# Tuning an antibody Fv against a STAS domain-containing protein

The target is a STAS domain-containing protein, or one domain of it: MNASRPVVTLDGDTLSVSGVIDPLTVVSVRQEGEKWIRASKTDLQVDLSAMGTAHSVVLSLLLCWHRLAVARSQALRFTGVSERLNSLAALSGLDRHLPGFSFQSSPENLHQS

The starting Fv, with each chain numbered sequentially: VH: QVQLQESGPGLVKPSETLSLTCTVSGFSVTGAPNHWVRQAPGKGLEWLGVIYIEGQISYNTPFTSRLTISVDTSKNQFSLKLSSVTAADTAVYYCARFGPGFRVHWGQGTLVTVSS VL: EIVLTQSPDFQSVTPKEKVTITCRASQSVNTNLHWYQQKPDQSPKLLIKHASTLMSGIPSRFSGSGSGTDFTLTINSLEAEDAATYYCQQTYSEPWTFGQGTKLEIK

Modelled complex:
Amino acid sequence: MNASRPVVTLDGDTLSVSGVIDPLTVVSVRQEGEKWIRASKTDLQVDLSAMGTAHSVVLSLLLCWHRLAVARSQALRFTGVSERLNSLAALSGLDRHLPGFSFQSSPENLHQS
Amino acid sequence: QVQLQESGPGLVKPSETLSLTCTVSGFSVTGAPNHWVRQAPGKGLEWLGVIYIEGQISYNTPFTSRLTISVDTSKNQFSLKLSSVTAADTAVYYCARFGPGFRVHWGQGTLVTVSS
Amino acid sequence: EIVLTQSPDFQSVTPKEKVTITCRASQSVNTNLHWYQQKPDQSPKLLIKHASTLMSGIPSRFSGSGSGTDFTLTINSLEAEDAATYYCQQTYSEPWTFGQGTKLEIK
């Protein structure tokens, strides 16, 4: 039905995400966030607290933003990372690589960590 | 400028259903997650539940059998119904919105007293 | 459910002194820990989001720190208007929970 369209906005040094990001919207949201990151000269806090139910495709988007920022010598720190989103990241091993996610034990992590 | 205002009866008899409505202005009720929180007189804050943008609802565990949260997009409102109330449900009830960037807006709160 | 335990429950404080309030979580909440001030007959007021980010319009004498399970709210030089009850809140895991509160009053 008509969940609010996902939106990425920059206010000061905070890049805010709201709405539901799914496979149909992820590319446009990624591009919008990349536009804000490229326009900024400062380190940014990426606030995920108003984001809807986490979808695993969100992780690929966050990684793209992280890599863009690193290439620009710019730090991103993710805040408002829910337990559900952190668990999704842990399944992929991404929780250790995205600043603001916390390392969690999971069945996948037991194989190699 | 998002504003939230609670409305509903201030007195409810035991065993009846407490019903409150939160009117949202300055933003769409479906534009961010909307929450209910309560505070018994002289006590701390207790989270009751949330309705998310996509319509998913989550309740605090003690309330799952008694609590209903709903939304009316045509009136830009969301509501709380708590069935089978007792004196322990006497509290100030707040609606709250947790918007983008963790911008939080609280209603002013409304006291609901459960008494014969 | 994640329990947040604040310390102290109550403190009577002389103006201009430094005040420290702690919040301990029963399990990690990452940095999803927020501090509120509540005065009598008022809604809670958000002071600090995400453990350490000061909200716009909040005096710089307020600061927050911590991650994981141990968090601190500091008021560097207490003012009379800071007499209130302070709550921590976690938003990492549902159900969202609040600490039991810390009441500060002025000597």
């Amino acid at each position: 039905m008509n969940a609010s369209r996902p939106v990425v906005t920059l206010d000061g040094d905070t890049l805010s995400v709201s709405g539901v990001i799914d496979p149909l919207t992820v590319v446009s949201v990624r591009q919008e966030g990349e536009k804000w990151i490229r326009a900024s000269k400062t380190d940014l806090q990426v606030d995920l607290s108003a984001m809807g139910t986490a979808h695993s495709v969100v992780l690929s988007l966050l990684l793209c933003w992280h890599r863009l920022a690193v290439a620009r010598s710019q730090a991103l720190r993710f805040t408002g990372v829910s337990e559900r989103l952190n668990s999704l990241a842990a399944l992929s091993g991404l929780d250790r690589h995205l600043p603001g996610f916390s390392f969690q034990s999971s069945p996948e992590n037991l194989h190699q960590s | 400028q998002v504003q939230l205002q609670e409305s509903g009866p201030g007195l409810v008899k035991p065993s009846e259903t407490l019903s409150l409505t939160c009117t949202v202005s300055g933003f769409s009720v479906t534009g961010a997650p909307n929450h209910w929180v309560r505070q018994a007189p002289g006590k701390g804050l207790e989270w009751l539940g949330v309705i998310y943008i996509e319509g998913q609802i989550s309740y605090n565990t003690p309330f799952t059998s008694r609590l209903t949260i709903s939304v009316d997009t045509s009136k830009n409102q969301f509501s709380l119904k708590l069935s089978s109330v007792t004196a322990a449900d006497t509290a100030v009830y707040y609606c709250a919105r947790f918007g983008p960037g963790f911008r939080v807006h609280w209603g002013q709160g409304t006291l609901v007293t459960v008494s014969s | 459910e994640i329990v947040l335990t604040q310390s102290p429950d109550f403190q009577s404080v002389t103006p201009k002194e430094k005040v420290t309030i702690t919040c301990r979580a029963s399990q990690s909440v990452n940095t999803n820990l927020h501090w509120y001030q509540q005065k009598p007959d008022q809604s809670p007021k958000l002071l600090i989001k995400h453990a350490s980010t000061l909200m716009s319009g909040i005096p710089s004498r307020f600061s927050g720190s911590g991650s994981g399970t141990d968090f601190t709210l500091t008021i560097n030089s207490l003012e009379a208007e800071d007499a209130a009850t302070y709550y921590c809140q976690q938003t990492y895991s549902e159900p969202w929970t609040f600490g039991q509160g810390t009441k500060l009053e002025i000597k």

All structures and outcomes here are computed predictions, and none has been measured in the lab.

Trial 1. Tyrosine goes in place of VH Phe102, in CDR-H3. The starting design has no reliable position on the target, so the phenylalanine's partners are unknown. If this replacement were made, binding would probably be compromised. The variant cannot be placed either, so contacts do not explain the cost of the added hydroxyl. The starting design remains the current lead.

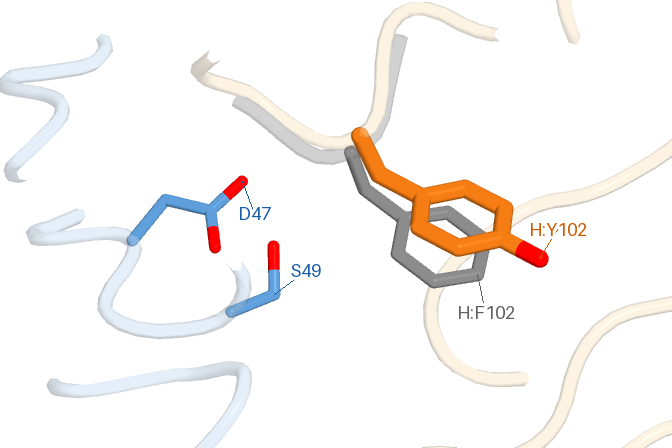
Tyrosine (orange) in place of VH Phe102 (gray), with target Asp47 and Ser49 (blue). Here and below, any dashes link polar atoms that lie close in one sampled model; the text goes by what most predictions agree on, which may be fewer bonds.

Trial 2. Tyrosine goes in place of VL Thr31, a CDR-L1 residue whose contacts are also undefined. With this larger, aromatic side chain, the predicted association seems to deteriorate. The complex stays too uncertain to suggest why, and threonine is kept.

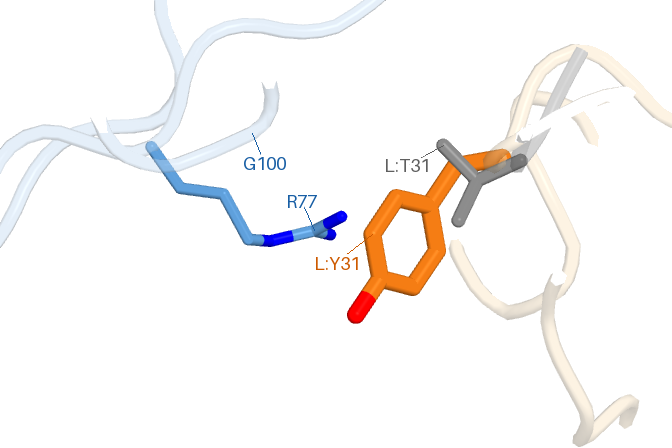
Tyrosine in place of VL Thr31, with target Arg77 and Gly100.

Trial 3. Tyrosine goes in place of VH Glu54, in CDR-H2, again without known partners. The expected effect on affinity is detrimental. Trading a charge for a bulky ring yields no dependable pose to interpret, and the current lead stands.

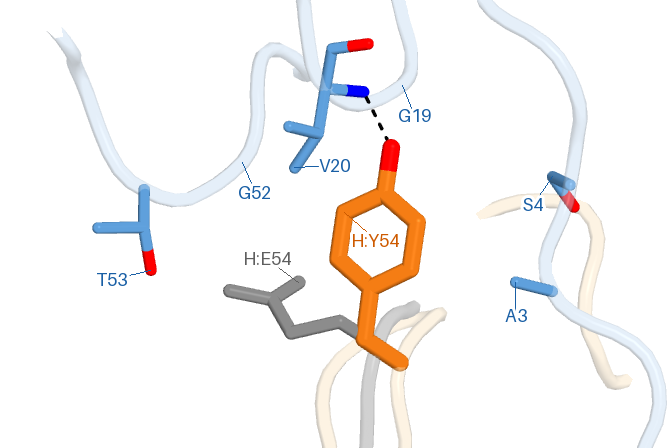
Tyrosine in place of VH Glu54, with target residues including Ser4, Val20 and Thr53.

Trial 4. Asparagine goes in place of VL Ser93, in CDR-L3, where no contacts can be assigned. With this replacement, binding is predicted to suffer. Both residues are polar, and the unsettled model offers no reason to prefer the smaller one. Serine stays.

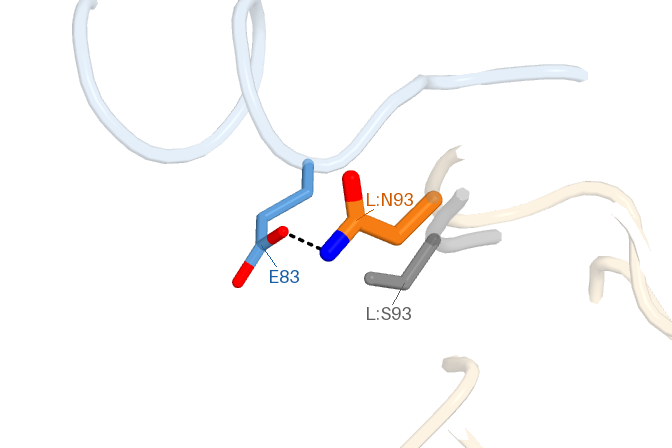
Asparagine in place of VL Ser93, with target Glu83.

Trial 5. Histidine goes in place of VH Ser58, a CDR-H2 residue with no established partner. The modelled association seems to improve, and this variant becomes the current lead. The Fv now takes up a definite position, yet the histidine makes no consistent contact with the target, so direct interactions do not account for the gain.

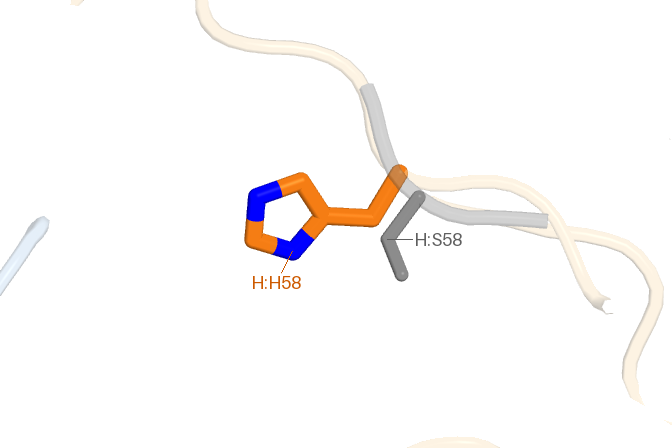
Histidine in place of VH Ser58, with no target residue near enough to draw.

Trial 6. Lysine goes in place of VL Tyr92, in CDR-L3. The tyrosine rests against target Ser82, Glu83 and Asn86, and shares a backbone-to-backbone hydrogen bond with Glu83. The expected effect on affinity is strongly detrimental, and tyrosine is kept. The variant has no settled pose. A flexible, charged chain probably cannot supply the broad surface that seats this loop against the target's helix, even with a glutamate nearby.

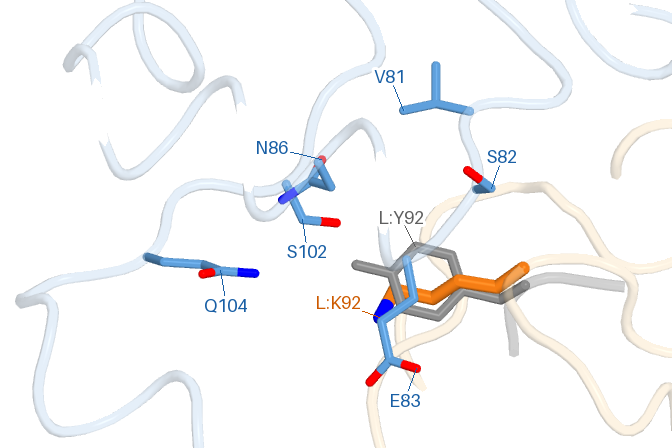
Lysine in place of VL Tyr92, laid onto the earlier design's pose, with target residues including Ser82, Glu83 and Asn86.

Trial 7. Glycine goes in place of VH Glu54. In the current lead, this glutamate lies against target Val20 and hydrogen-bonds to both the backbone and side chain of Thr53. If the replacement were made, binding would be expected to improve, so it is carried forward. Glycine only grazes target Met1. Since tyrosine also fares poorly here, the loop may need room or flexibility more than it needs those hydrogen bonds.

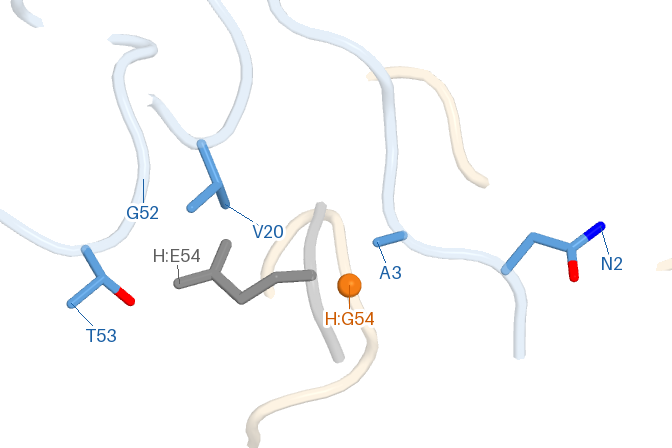
Glycine in place of VH Glu54, with target residues including Val20, Gly52 and Thr53.

Trial 8. Leucine goes in place of VL Asn32, in CDR-L1. The asparagine sits against target Gly80 and hydrogen-bonds to the backbone of Val81. With leucine, the predicted association seems to deteriorate sharply, and the Fv can no longer be placed with confidence. Leucine is similar in size, but its side chain cannot hydrogen-bond, which likely leaves the target's backbone without a partner. Asparagine stays.

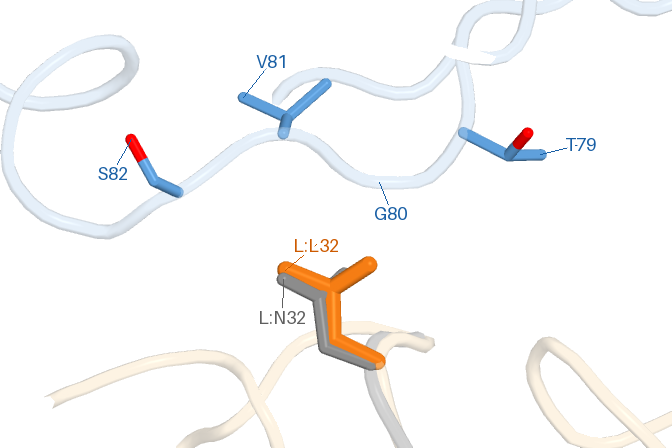
Leucine in place of VL Asn32, laid onto the earlier design's pose, with target Thr79, Gly80, Val81 and Ser82.

Trial 9. Asparagine goes in place of VL Thr53, a CDR-L2 residue that hydrogen-bonds to target Gln45. Essentially no effect on affinity is expected. Asparagine bonds to the same glutamine, suggesting that either small polar side chain can do the job. The current lead keeps its threonine.

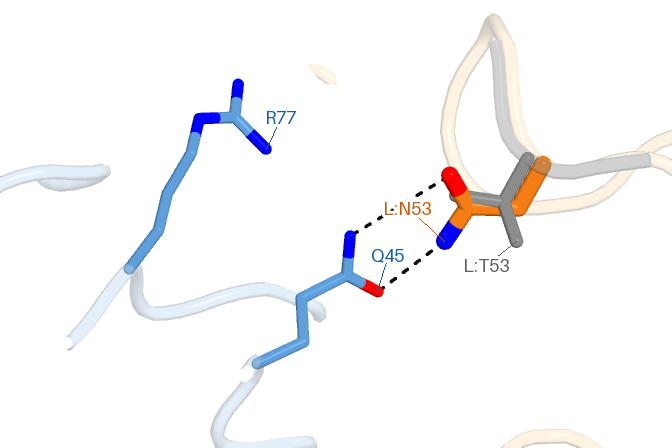
Asparagine in place of VL Thr53, with target Gln45 and Arg77.

Trial 10. Aspartate goes in place of VH Gln56, a CDR-H2 residue that just brushes target Thr53. If this replacement were made, binding would be predicted to weaken, so glutamine remains. Aspartate does form a hydrogen bond to target Thr53. One possible explanation is that the bond fails to repay the cost of drawing a charged group partly out of water.

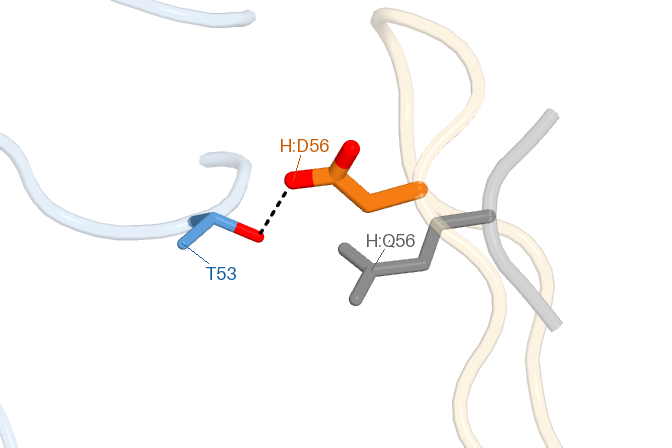
Aspartate in place of VH Gln56, with target Thr53.

Trial 11. Leucine goes in place of VH Phe98, a CDR-H3 residue with no lasting target contact. The modelled association seems to improve greatly, making this the current lead. Leucine nestles against target Ser49 and Ala50, and other contacts shift. VH Tyr52 now meets target Ala50 and Met51, and VH Gln56 reaches target Val20. Meanwhile, VH Pro100 leaves target Ser18 and Ala50, and VH Phe102 loses its backbone hydrogen bond to target Ser49. The smaller hydrophobic residue may let VH settle into a better fit around CDR-H2.

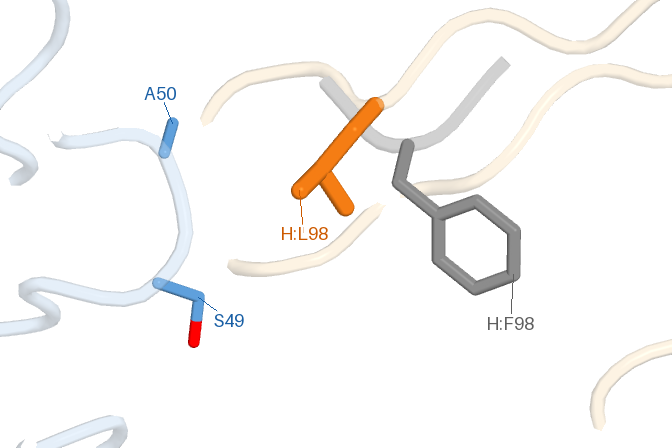
Leucine in place of VH Phe98, with target Ser49 and Ala50.

Trial 12. Alanine goes in place of VL His50, in CDR-L2. The histidine hydrogen-bonds to target Asp47 and leans on Thr79. The expected effect on affinity is severely detrimental, and histidine is retained. Alanine has no stable hold on the target, and VH Leu98 also parts from target Ser49. A methyl group appears too short to bridge the gap, and the loss may loosen the neighbouring VH contact.

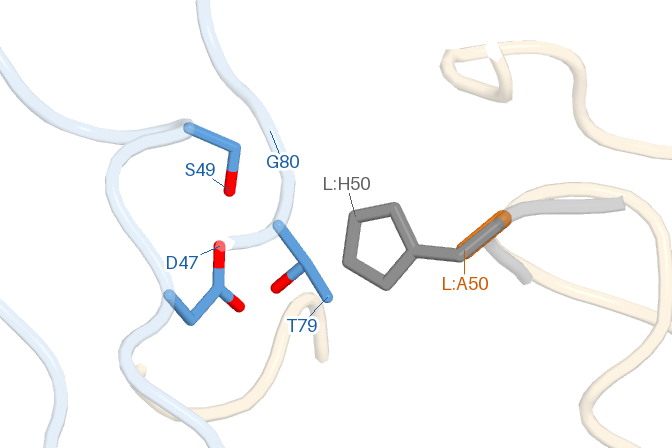
Alanine in place of VL His50, with target Asp47, Ser49, Thr79 and Gly80.

Trial 13. Methionine goes in place of VL Asn32, which still touches target Gly80 and bonds to the Val81 backbone. If this replacement were made, predicted binding would be badly compromised. No trustworthy pose emerges, and the current lead is unchanged. Methionine is more flexible than leucine, but that apparently cannot make up for the missing amide.

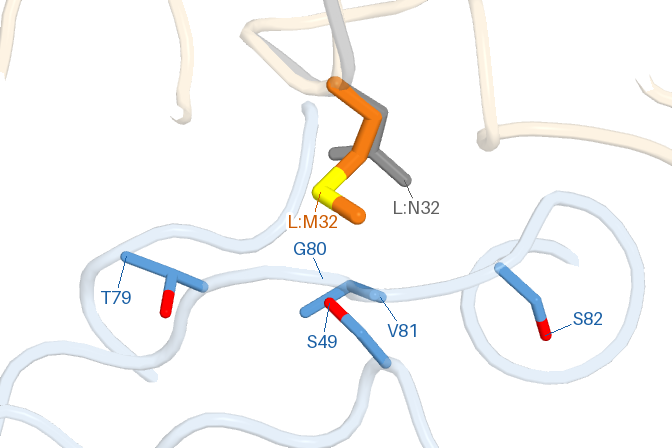
Methionine in place of VL Asn32, laid onto the earlier design's pose, with target residues including Gly80 and Val81.

Trial 14. Proline goes in place of VL Asn32, the same partner of target Gly80 and Val81. The computed association seems to deteriorate steeply, and asparagine stays. The placement of the Fv again becomes uncertain. Like leucine and methionine, proline has no side-chain hydrogen bond to offer, which is the likeliest shared cause. Its ring may also strain the loop.

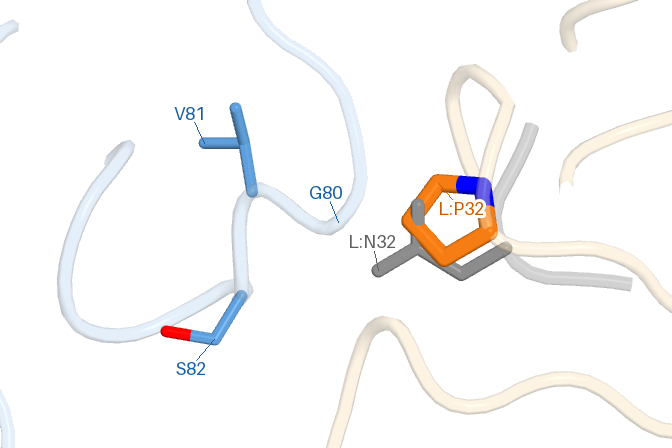
Proline in place of VL Asn32, with target Gly80, Val81 and Ser82.

Trial 15. Glutamate goes in place of VH Gly54, which now makes only glancing contact with target Ser4. The expected effect on affinity is strongly detrimental, so glycine is kept. Glutamate regains its contact with target Val20 and its hydrogen bonds to Thr53. The VH Phe102 backbone bond to target Ser49 returns too, and VL His50 presses against target Asp47. However, VH Pro33 loses target Ala50, and VH Tyr52 loses target Ala50 and Met51. This partly undoes the shift in trial 11, suggesting that a sizeable side chain here holds VH away from more valuable packing.

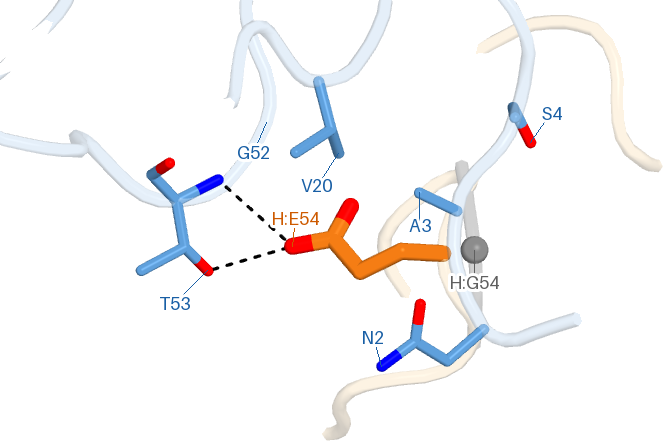
Glutamate in place of VH Gly54, with the old binder laid onto the new pose and target residues including Ser4, Val20 and Thr53.

The best design carries three replacements, all in VH: glycine in place of Glu54, histidine in place of Ser58 and leucine in place of Phe98. Its interface is confidently modelled, and it is predicted to bind far better than the starting Fv.

Its sequence is: VH: QVQLQESGPGLVKPSETLSLTCTVSGFSVTGAPNHWVRQAPGKGLEWLGVIYIGGQIHYNTPFTSRLTISVDTSKNQFSLKLSSVTAADTAVYYCARLGPGFRVHWGQGTLVTVSS VL: EIVLTQSPDFQSVTPKEKVTITCRASQSVNTNLHWYQQKPDQSPKLLIKHASTLMSGIPSRFSGSGSGTDFTLTINSLEAEDAATYYCQQTYSEPWTFGQGTKLEIK

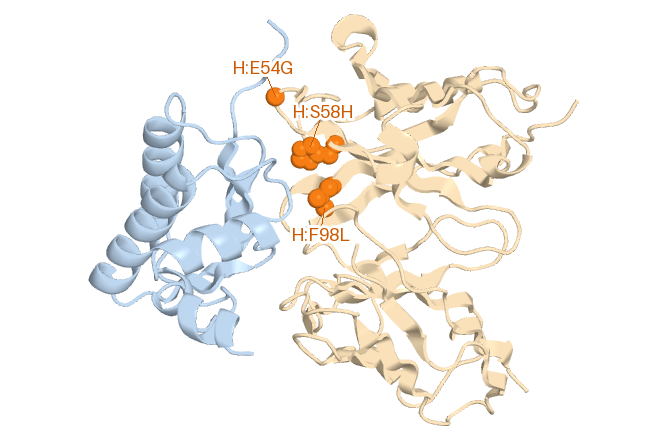
The whole final complex, with the target pale blue, the binder pale orange and the side chains that differ from the start as orange spheres.

On the VH side, the predictions favor close packing against the target loop from Ser49 to Gly52, supplied by Pro33, Tyr52, Leu98 and Phe102. A medium-sized hydrophobic side chain suits VH position 98, and glycine suits position 54. Beside them, VH Ile53 covers target Ser4, Ser18 and Gly19, while the polar VH Gln56 and His58 both hydrogen-bond to target Thr53 in the final model. VH Arg103 adds a salt bridge to target Asp11, though no trial tests its value.

On the VL side, they favor an amide at position 32 for the backbone of target Val81, a histidine at 50 for target Asp47 and Thr79, and an aromatic tyrosine at 92 along target Val81 to Glu83. VL Gln27 and Ser93 also hydrogen-bond to that glutamate, and VL position 53 accepts either threonine or asparagine.

The predictions disfavor nonpolar residues at VL 32, alanine at VL 50, lysine at VL 92, large side chains at VH 54 and aspartate at VH 56. Against this target, they favor preserving those VL anchors and the snug VH fit around target Ala50 over adding a hydrogen bond that disturbs that fit.